# Mutating a nanobody against an anti-sigma B factor antagonist

The surface that this nanobody covers on its target, an anti-sigma B factor antagonist from Nonomuraea, is built mostly from helices. It combines a nonpolar patch with charged side chains, several of them arginines. All structures and binding effects described here come from computation, and none has been measured.

The target sequence is: MEERGQGQKDGLAIGMWHSDVCPVIGLQGELQAATIGDFFDQMGRVLADRPDVVVVDLSRVAFCDFDGVSALAGADRRARQLGARLVLAGAQGRCAQILHRTGLDRILRPLPIEAQAATTMPA

The starting nanobody (VHH) sequence is: QVQLQESGGGLVQAGGSLRLSCAASGRILEINFMGWYRQAPGKERELVATINEDGDPDYADSVRGRFTIARDNAKNTVYLQMNSLNPEDTAVYYCNAFAVDEDEGYLERYWGQGTQVTVSS

Structure prediction before any mutation:
């Protein structure tokens, strides 16, 4: 049975699961102005449970522009206001480059690749 | 709180030049990056040029070689030198910055009010 492709019209698919330690929001595709609304909706649902940590897995994000960075920064602000720590994981390629150019990687300190493997679902 | 102020827009003939300025002010801990977007009538806003805090520029293909972005960190000001202007460059130009406010330490995106650039043929 196939899952419905929520947000595939906008080029972003969003999954959510729990690791042993925290909720994880997995993003696949493009993080940009047309797609950030669904991301904010999912972030809001996760934060309503008042977690200590939320992981946003960026490993399948092929494209992220400055609107996408702004969305991640806004999610960080909202998480801090609710007592949560937002952690970015798995950013690579162009996504990692734009996080570096904007300085968001310095503020959120993405997980190292070794630690990132500990937060992702096992194969 | 951060405020961005653009200046330098105006009317210019094709082939001419303009220099835009954008000064950031307010309760700023740091400005990690600044840039310019533009929006022509009936079109979507598009990225023009960016510069990070180290002075590394990046440009949209449509302006590469004609526009130069530069930054004065002492004045928290970014400049856009626009040369070889053509009518397709006509737009409202918006300054943009990612900056950390002094009080909370959040990275936020800020926009200016926009400045009109009109290139006549």
């Amino acid at each position: 049975m196939e899952e419905r492709g929520q947000g595939q019209k906008d080029g972003l698919a969003i999954g959510m699961w729990h690791s042993d330690v925290c909720p994880v929001i997995g993003l696949q595709g493009e993080l940009q102005a047309a797609t950030i609304g669904d991301f904010f909706d999912q972030m809001g649902r996760v934060l309503a449970d008042r977690p200590d940590v939320v992981v946003v897995d960026l490993s399948r994000v092929a494209f992220c522009d400055f609107d996408g960075v702004s969305a991640l920064a806004g999610a960080d602000r909202r998480a801090r206001q609710l007592g949560a720590r937002l952690v970015l994981a798995g950013a690579q390629g162009r996504c990692a480059q734009i996080l570096h150019r904007t300085g968001l990687d310095r503020i959120l300190r993405p997980l190292p690749i070794e630690a990132q493997a500990a937060t992702t679902m096992p194969a | 709180q951060v405020q961005l102020q653009e200046s330098g827009g105006g009317l210019v003939q094709a082939g001419g030049s303009l220099r835009l300025s954008c000064a950031a002010s307010g309760r700023i801990l740091e400005i990690n990056f600044m840039g310019w977007y533009r929006q022509a009538p009936g079109k979507e806003r598009e990225l023009v040029a960016t510069i990070n805090e180290d002075g590394d520029p990046d440009y949209a293909d449509s302006v590469r070689g004609r526009f130069t972005i530069a930054r004065d960190n002492a004045k928290n000001t970014v400049y856009l030198q626009m040369n070889s202007l053509n009518p397709e460059d006509t737009a409202v130009y918006y300054c943009n910055a990612f900056a950390v406010d002094e009080d909370e330490g959040y990275l936020e995106r800020y926009w200016g009010q926009g400045t009109q650039v009109t290139v006549s043929s």

Residues are numbered sequentially along each chain, not by an antibody scheme. The target's nonpolar patch includes Phe66, Val69, Ala73, Leu104 and Ile107, and its charged residues at the site include Asp67, Arg77, Arg80, Arg101 and Arg106. The binder meets this surface with its three complementarity-determining regions (CDRs) and framework Leu47. Each trial makes one mutation in the parent, meaning the best design so far, and is judged against it.

## Trial 1: Glu108Gln

Binder Glu108, in CDR3, lies against target Arg77 and forms a salt bridge with it. Glutamine has nearly the same shape but no charge.

The model suggests that Glu108Gln leaves affinity for the target far lower than before, so the parent stands. The variant cannot be placed reliably on the target, and its contacts are unknown. Because the shape changes so little, loss of the negative charge is the likely cause.

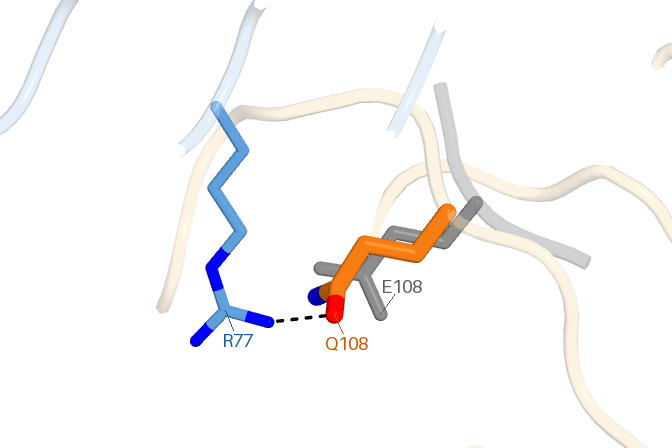
Glu108Gln beside target Arg77, with the old side chain in gray, the new one in orange and the target in blue. Throughout, dashed lines are the polar contacts of just the one model drawn; the description keeps to bonds found in a majority of the models.

## Trial 2: Gly105Trp

Gly105, in the binder's CDR3, makes a hydrogen bond to target Arg80 through its backbone. Tryptophan replaces the smallest residue with the largest.

Predicted affinity for Gly105Trp is compromised, and the mutation is dropped. No dependable structure of the complex emerges. The bulky indole may be hard to accommodate, or it may alter the conformation of the loop.

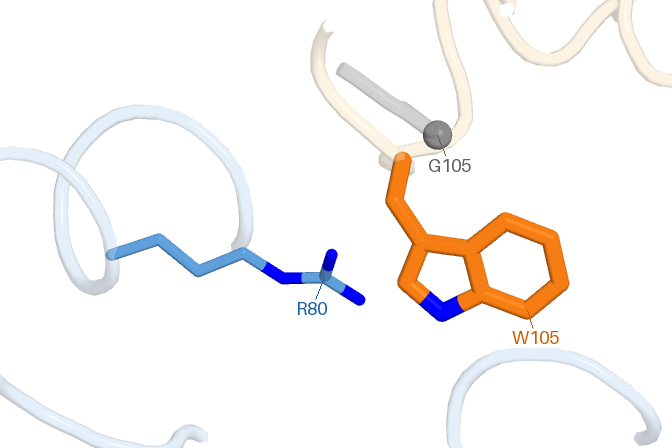
Gly105Trp shown with target Arg80.

## Trial 3: Tyr106Lys

The binder's Tyr106, also in CDR3, rests against target Arg77 and Arg80. Lysine exchanges its aromatic ring for a flexible, positively charged chain.

Tyr106Lys, applied to this parent, is predicted to yield a much looser binder and is set aside. Its binding geometry is uncertain, but repulsion is a reasonable inference, since the new amino group would sit near two arginines.

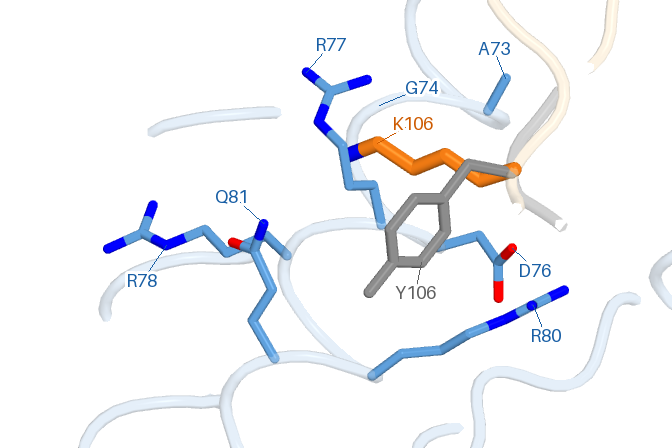
The Tyr106Lys variant laid onto the parent's pose, among target residues including Asp76, Arg77 and Arg80.

## Trial 4: Leu107Met

Binder Leu107 reaches from CDR3 to the nonpolar side chains of target Ala73, Leu104 and Ile107. Methionine is also nonpolar, but longer and unbranched.

The model suggests that Leu107Met raises affinity, and the variant becomes the parent. Met107 contacts target Gly103 and Leu104, while binder Phe33 gains a contact with target Arg101. The more flexible chain may let the binder settle differently on the patch, so the benefit need not be purely local.

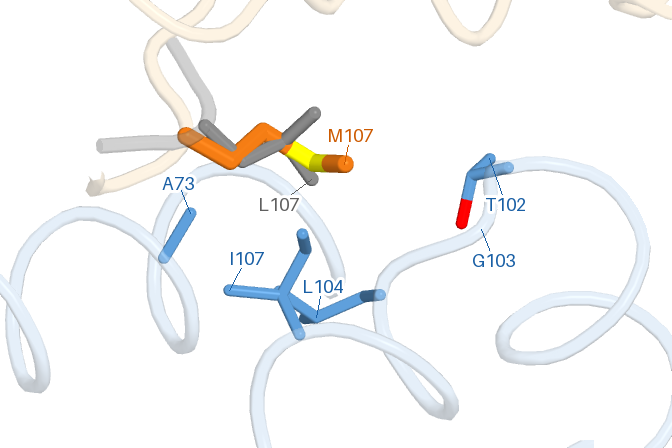
Leu107Met with target Ala73, Thr102, Gly103, Leu104 and Ile107.

## Trial 5: Glu108Asp

In the new parent, binder Glu108 still forms its salt bridge with target Arg77. Aspartate carries the same carboxylate on a chain one carbon shorter.

Computed affinity for Glu108Asp is essentially unaltered, and the parent keeps glutamate. Asp108 makes the same salt bridge. Taken with the glutamine result, this suggests that charge matters more here than exact length.

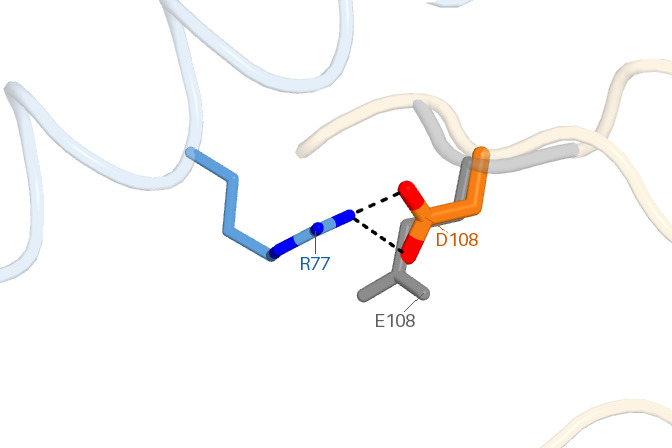
Glu108Asp next to target Arg77.

## Trial 6: Arg109Asn

Arg109, in the binder's CDR3, lies along target Phe66 and Ser70 and forms a salt bridge with target Asp67. Asparagine is polar, neutral and much shorter.

Arg109Asn is expected to yield a far looser binder and is not kept. The model finds no convincing placement for it. Asparagine cannot form the salt bridge and probably lacks the reach for the other contacts, although this trial cannot separate the two effects.

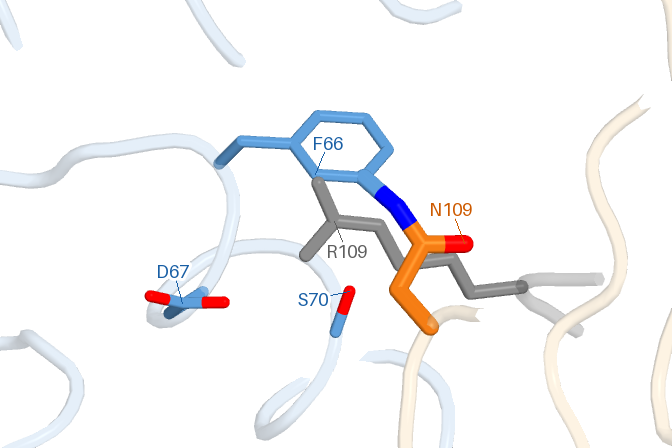
Arg109Asn with target Phe66, Asp67 and Ser70.

## Trial 7: Asp58Gln

Binder Asp58, in CDR2, only grazes target Arg101. Glutamine lengthens the side chain and removes its charge.

The model suggests that Asp58Gln leaves affinity much lower, so aspartate stays. The variant has no trustworthy bound structure, and so marginal a contact does not explain so large a loss. Longer-range attraction to the arginine is one possibility.

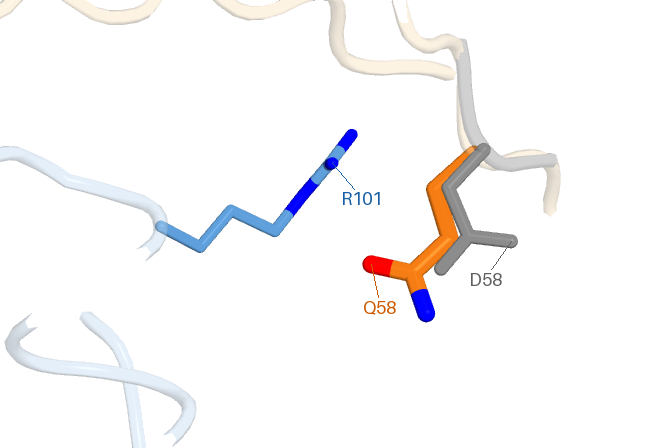
The Asp58Gln variant superimposed on the parent's pose, with target Arg101.

## Trial 8: Thr50Trp

Thr50, in the binder's CDR2, touches target Phe66 and makes a hydrogen bond to target Arg101. Tryptophan offers a broad aromatic surface in place of a small hydroxyl-bearing side chain.

Predicted affinity for Thr50Trp is severely compromised, and the parent is retained. New contacts cannot be assigned with confidence. The indole probably crowds the two target residues, and the threonine hydroxyl is lost as well.

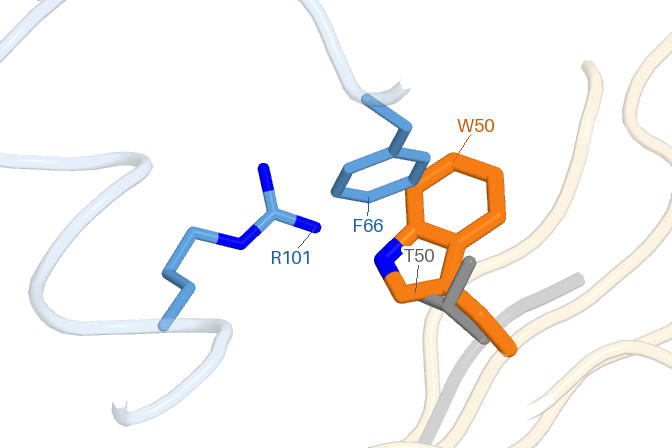
Thr50Trp with target Phe66 and Arg101.

## Trial 9: Glu30Lys

Binder Glu30, in CDR1, forms a salt bridge with target Arg106. Lysine reverses the charge.

Glu30Lys is predicted to yield a tighter binder, and it joins Leu107Met in the parent. Lys30 now places a positive charge near target Arg106, and binder Met107 loses its contact with target Gly103. These changes do not explain the gain. A salt bridge in a modelled structure is evidently no guarantee that a residue is the best choice for its position.

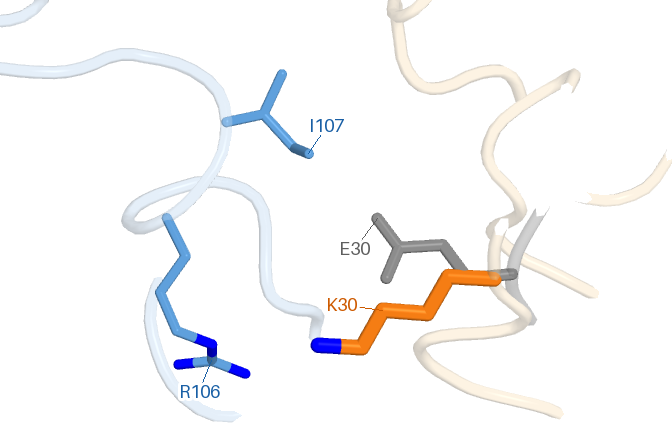
Glu30Lys with target Arg106 and Ile107.

## Trial 10: Tyr106Arg

Binder Tyr106 still leans on target Arg77 and Arg80. Arginine has a flat group that can stack as a ring does, and it carries a positive charge.

The model suggests that Tyr106Arg lowers affinity sharply, so tyrosine remains. The bound arrangement is unresolved. Two differently shaped cations fare similarly here, which strengthens the case for repulsion by the target's arginines.

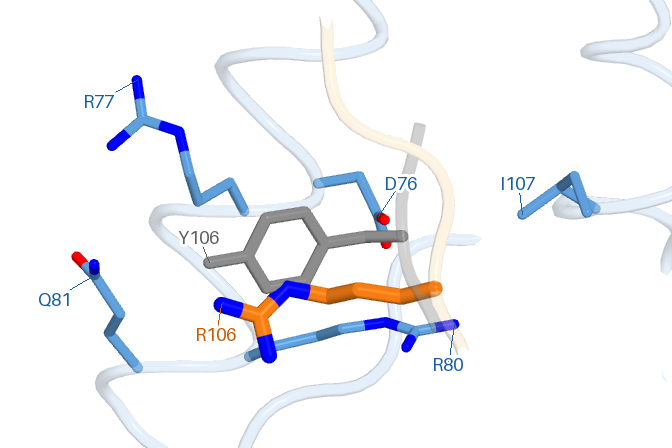
Tyr106Arg among target Asp76, Arg77, Arg80, Gln81 and Ile107.

## Trial 11: Phe33Tyr

Phe33, in the binder's CDR1, nestles against target Phe66, Arg101 and Thr102. Tyrosine adds a single hydroxyl at the tip of the ring.

Computed affinity for Phe33Tyr is greatly reduced, and the mutation is discarded. Without a reliable model of the complex, the reason is tentative. The hydroxyl may lack room, or it may be buried without a hydrogen-bonding partner to replace the water it leaves behind.

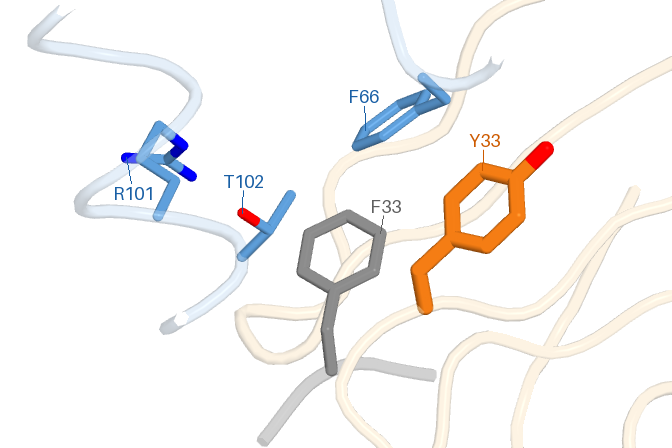
Phe33Tyr with target Phe66, Arg101 and Thr102.

## Trial 12: Tyr106Thr

Here binder Tyr106, which contacts target Arg77 and Arg80, gives way to threonine, a small, neutral, branched residue.

Tyr106Thr is predicted to yield a binder about equivalent to the parent, which is kept. Thr106 touches both arginines, and binder Met107 gains a contact with target Ala73. The aromatic ring therefore appears dispensable, and the losses with lysine and arginine more likely reflect their charge.

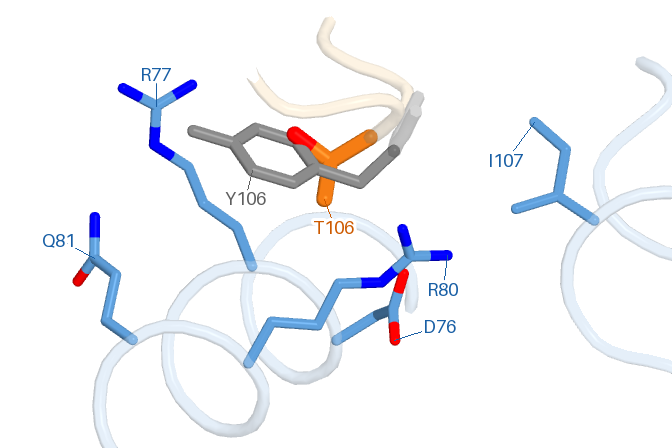
Tyr106Thr among target Asp76, Arg77, Arg80, Gln81 and Ile107.

## Trial 13: Asn52His

Binder Asn52, in CDR2, sits against target Arg101. Histidine replaces its amide with a larger ring that can also form hydrogen bonds.

The model suggests that Asn52His leaves affinity lower than before, and it is not carried forward. His52 still touches target Arg101 and adds a hydrogen bond to its backbone. Binder Asp54 gains a salt bridge to the same arginine, while binder Asn32 trades its contact with target Gly103 for contact with target Thr102 and a hydrogen bond to that residue's backbone.

Meanwhile, binder Thr50 loses a hydrogen bond to target Arg101, and binder Glu53 loses its salt bridge to target Arg106. The ring seems to rearrange a polar network at a cost that the new bonds do not repay.

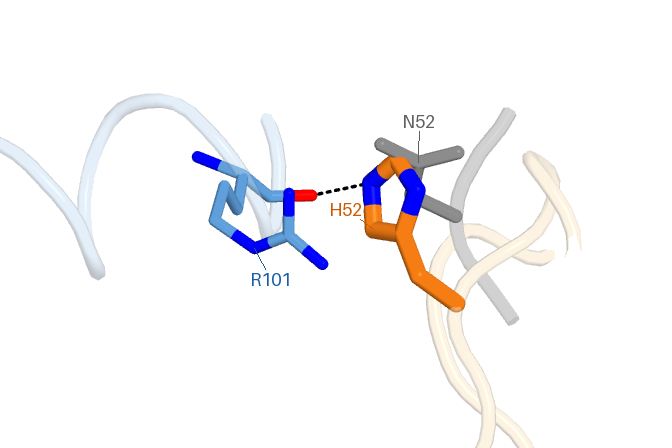
Asn52His beside target Arg101.

## Trial 14: Gly105Glu

Binder Gly105 retains its backbone hydrogen bond to target Arg80. Glutamate adds a flexible, negatively charged side chain.

Predicted affinity for Gly105Glu is about the same, so the parent keeps glycine. Glu105 preserves the backbone bond but forms no salt bridge. Glycine is apparently not required, which points to bulk as the difficulty with tryptophan.

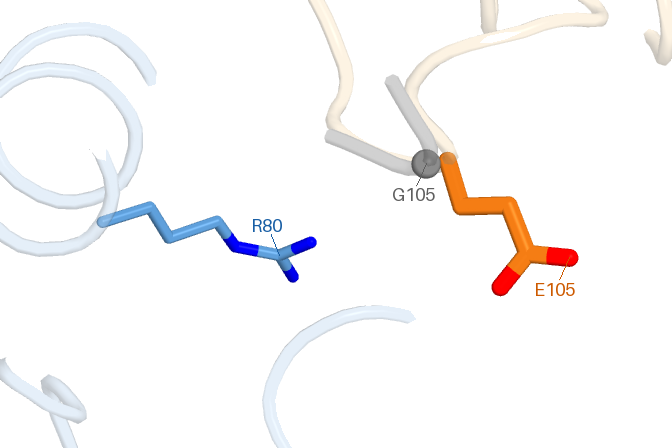
Gly105Glu shown with target Arg80.

## Trial 15: Phe33Met

Binder Phe33 presents its ring to target Phe66, Arg101 and Thr102. Methionine substitutes a slimmer, flexible, nonpolar chain.

Phe33Met is expected to yield a tighter binder, and it is adopted. Met33 touches the same target residues, so the gain does not come from new partners. A pliable chain may fit this space better than a rigid ring, an inference consistent with the poor result for the larger, more polar tyrosine.

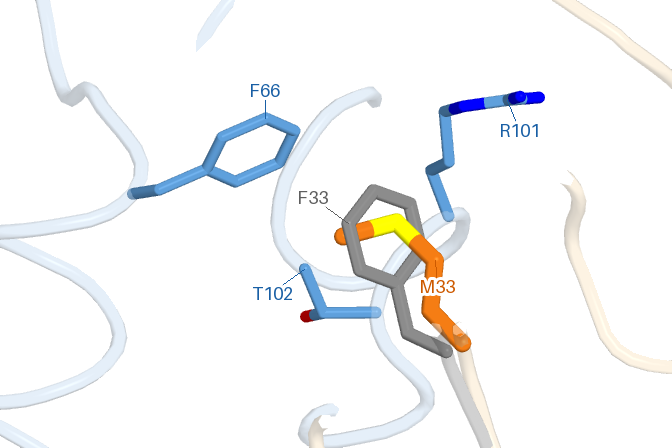
Phe33Met with target Phe66, Arg101 and Thr102.

## The resulting design

The best design overall is Glu30Lys/Phe33Met/Leu107Met. It is predicted to bind far better than the starting nanobody, although its interface is modelled with only moderate confidence.

Its sequence is: QVQLQESGGGLVQAGGSLRLSCAASGRILKINMMGWYRQAPGKERELVATINEDGDPDYADSVRGRFTIARDNAKNTVYLQMNSLNPEDTAVYYCNAFAVDEDEGYMERYWGQGTQVTVSS

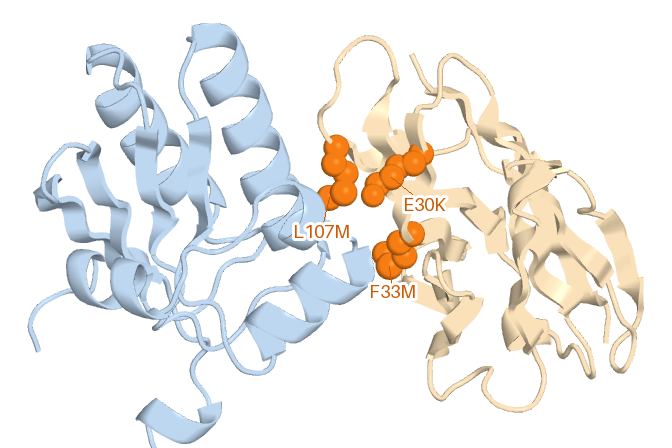
The whole complex, with the target in pale blue, the binder in pale orange and the side chains of Glu30Lys/Phe33Met/Leu107Met as orange spheres.

## What this target wants from a binder

The predictions favor flexible nonpolar side chains at binder positions 33 and 107, where methionines meet target Phe66 and Leu104, respectively. Binder Leu47, Phe98 and Val100 also cover the nonpolar patch, though no trial tests them.

Around that patch, the preferred charge depends on position. The predictions favor an acid at binder position 108 for target Arg77, and arginine at binder position 109 for target Asp67. Binder position 106 accepts neutral tyrosine or threonine, and position 105, which binds through its backbone, accepts glycine or glutamate. Near target Arg101, the binder's Thr50, Asn52 and Asp58 each outperform the one replacement tried. Lysine is preferred to glutamate at binder position 30, for reasons the contacts do not reveal.

On the binder, the changes to avoid, by these predictions, are a positive charge at 106, neutral amides in place of the charges at 58, 108 and 109, tryptophan at 50 or 105, histidine at 52 and tyrosine at 33.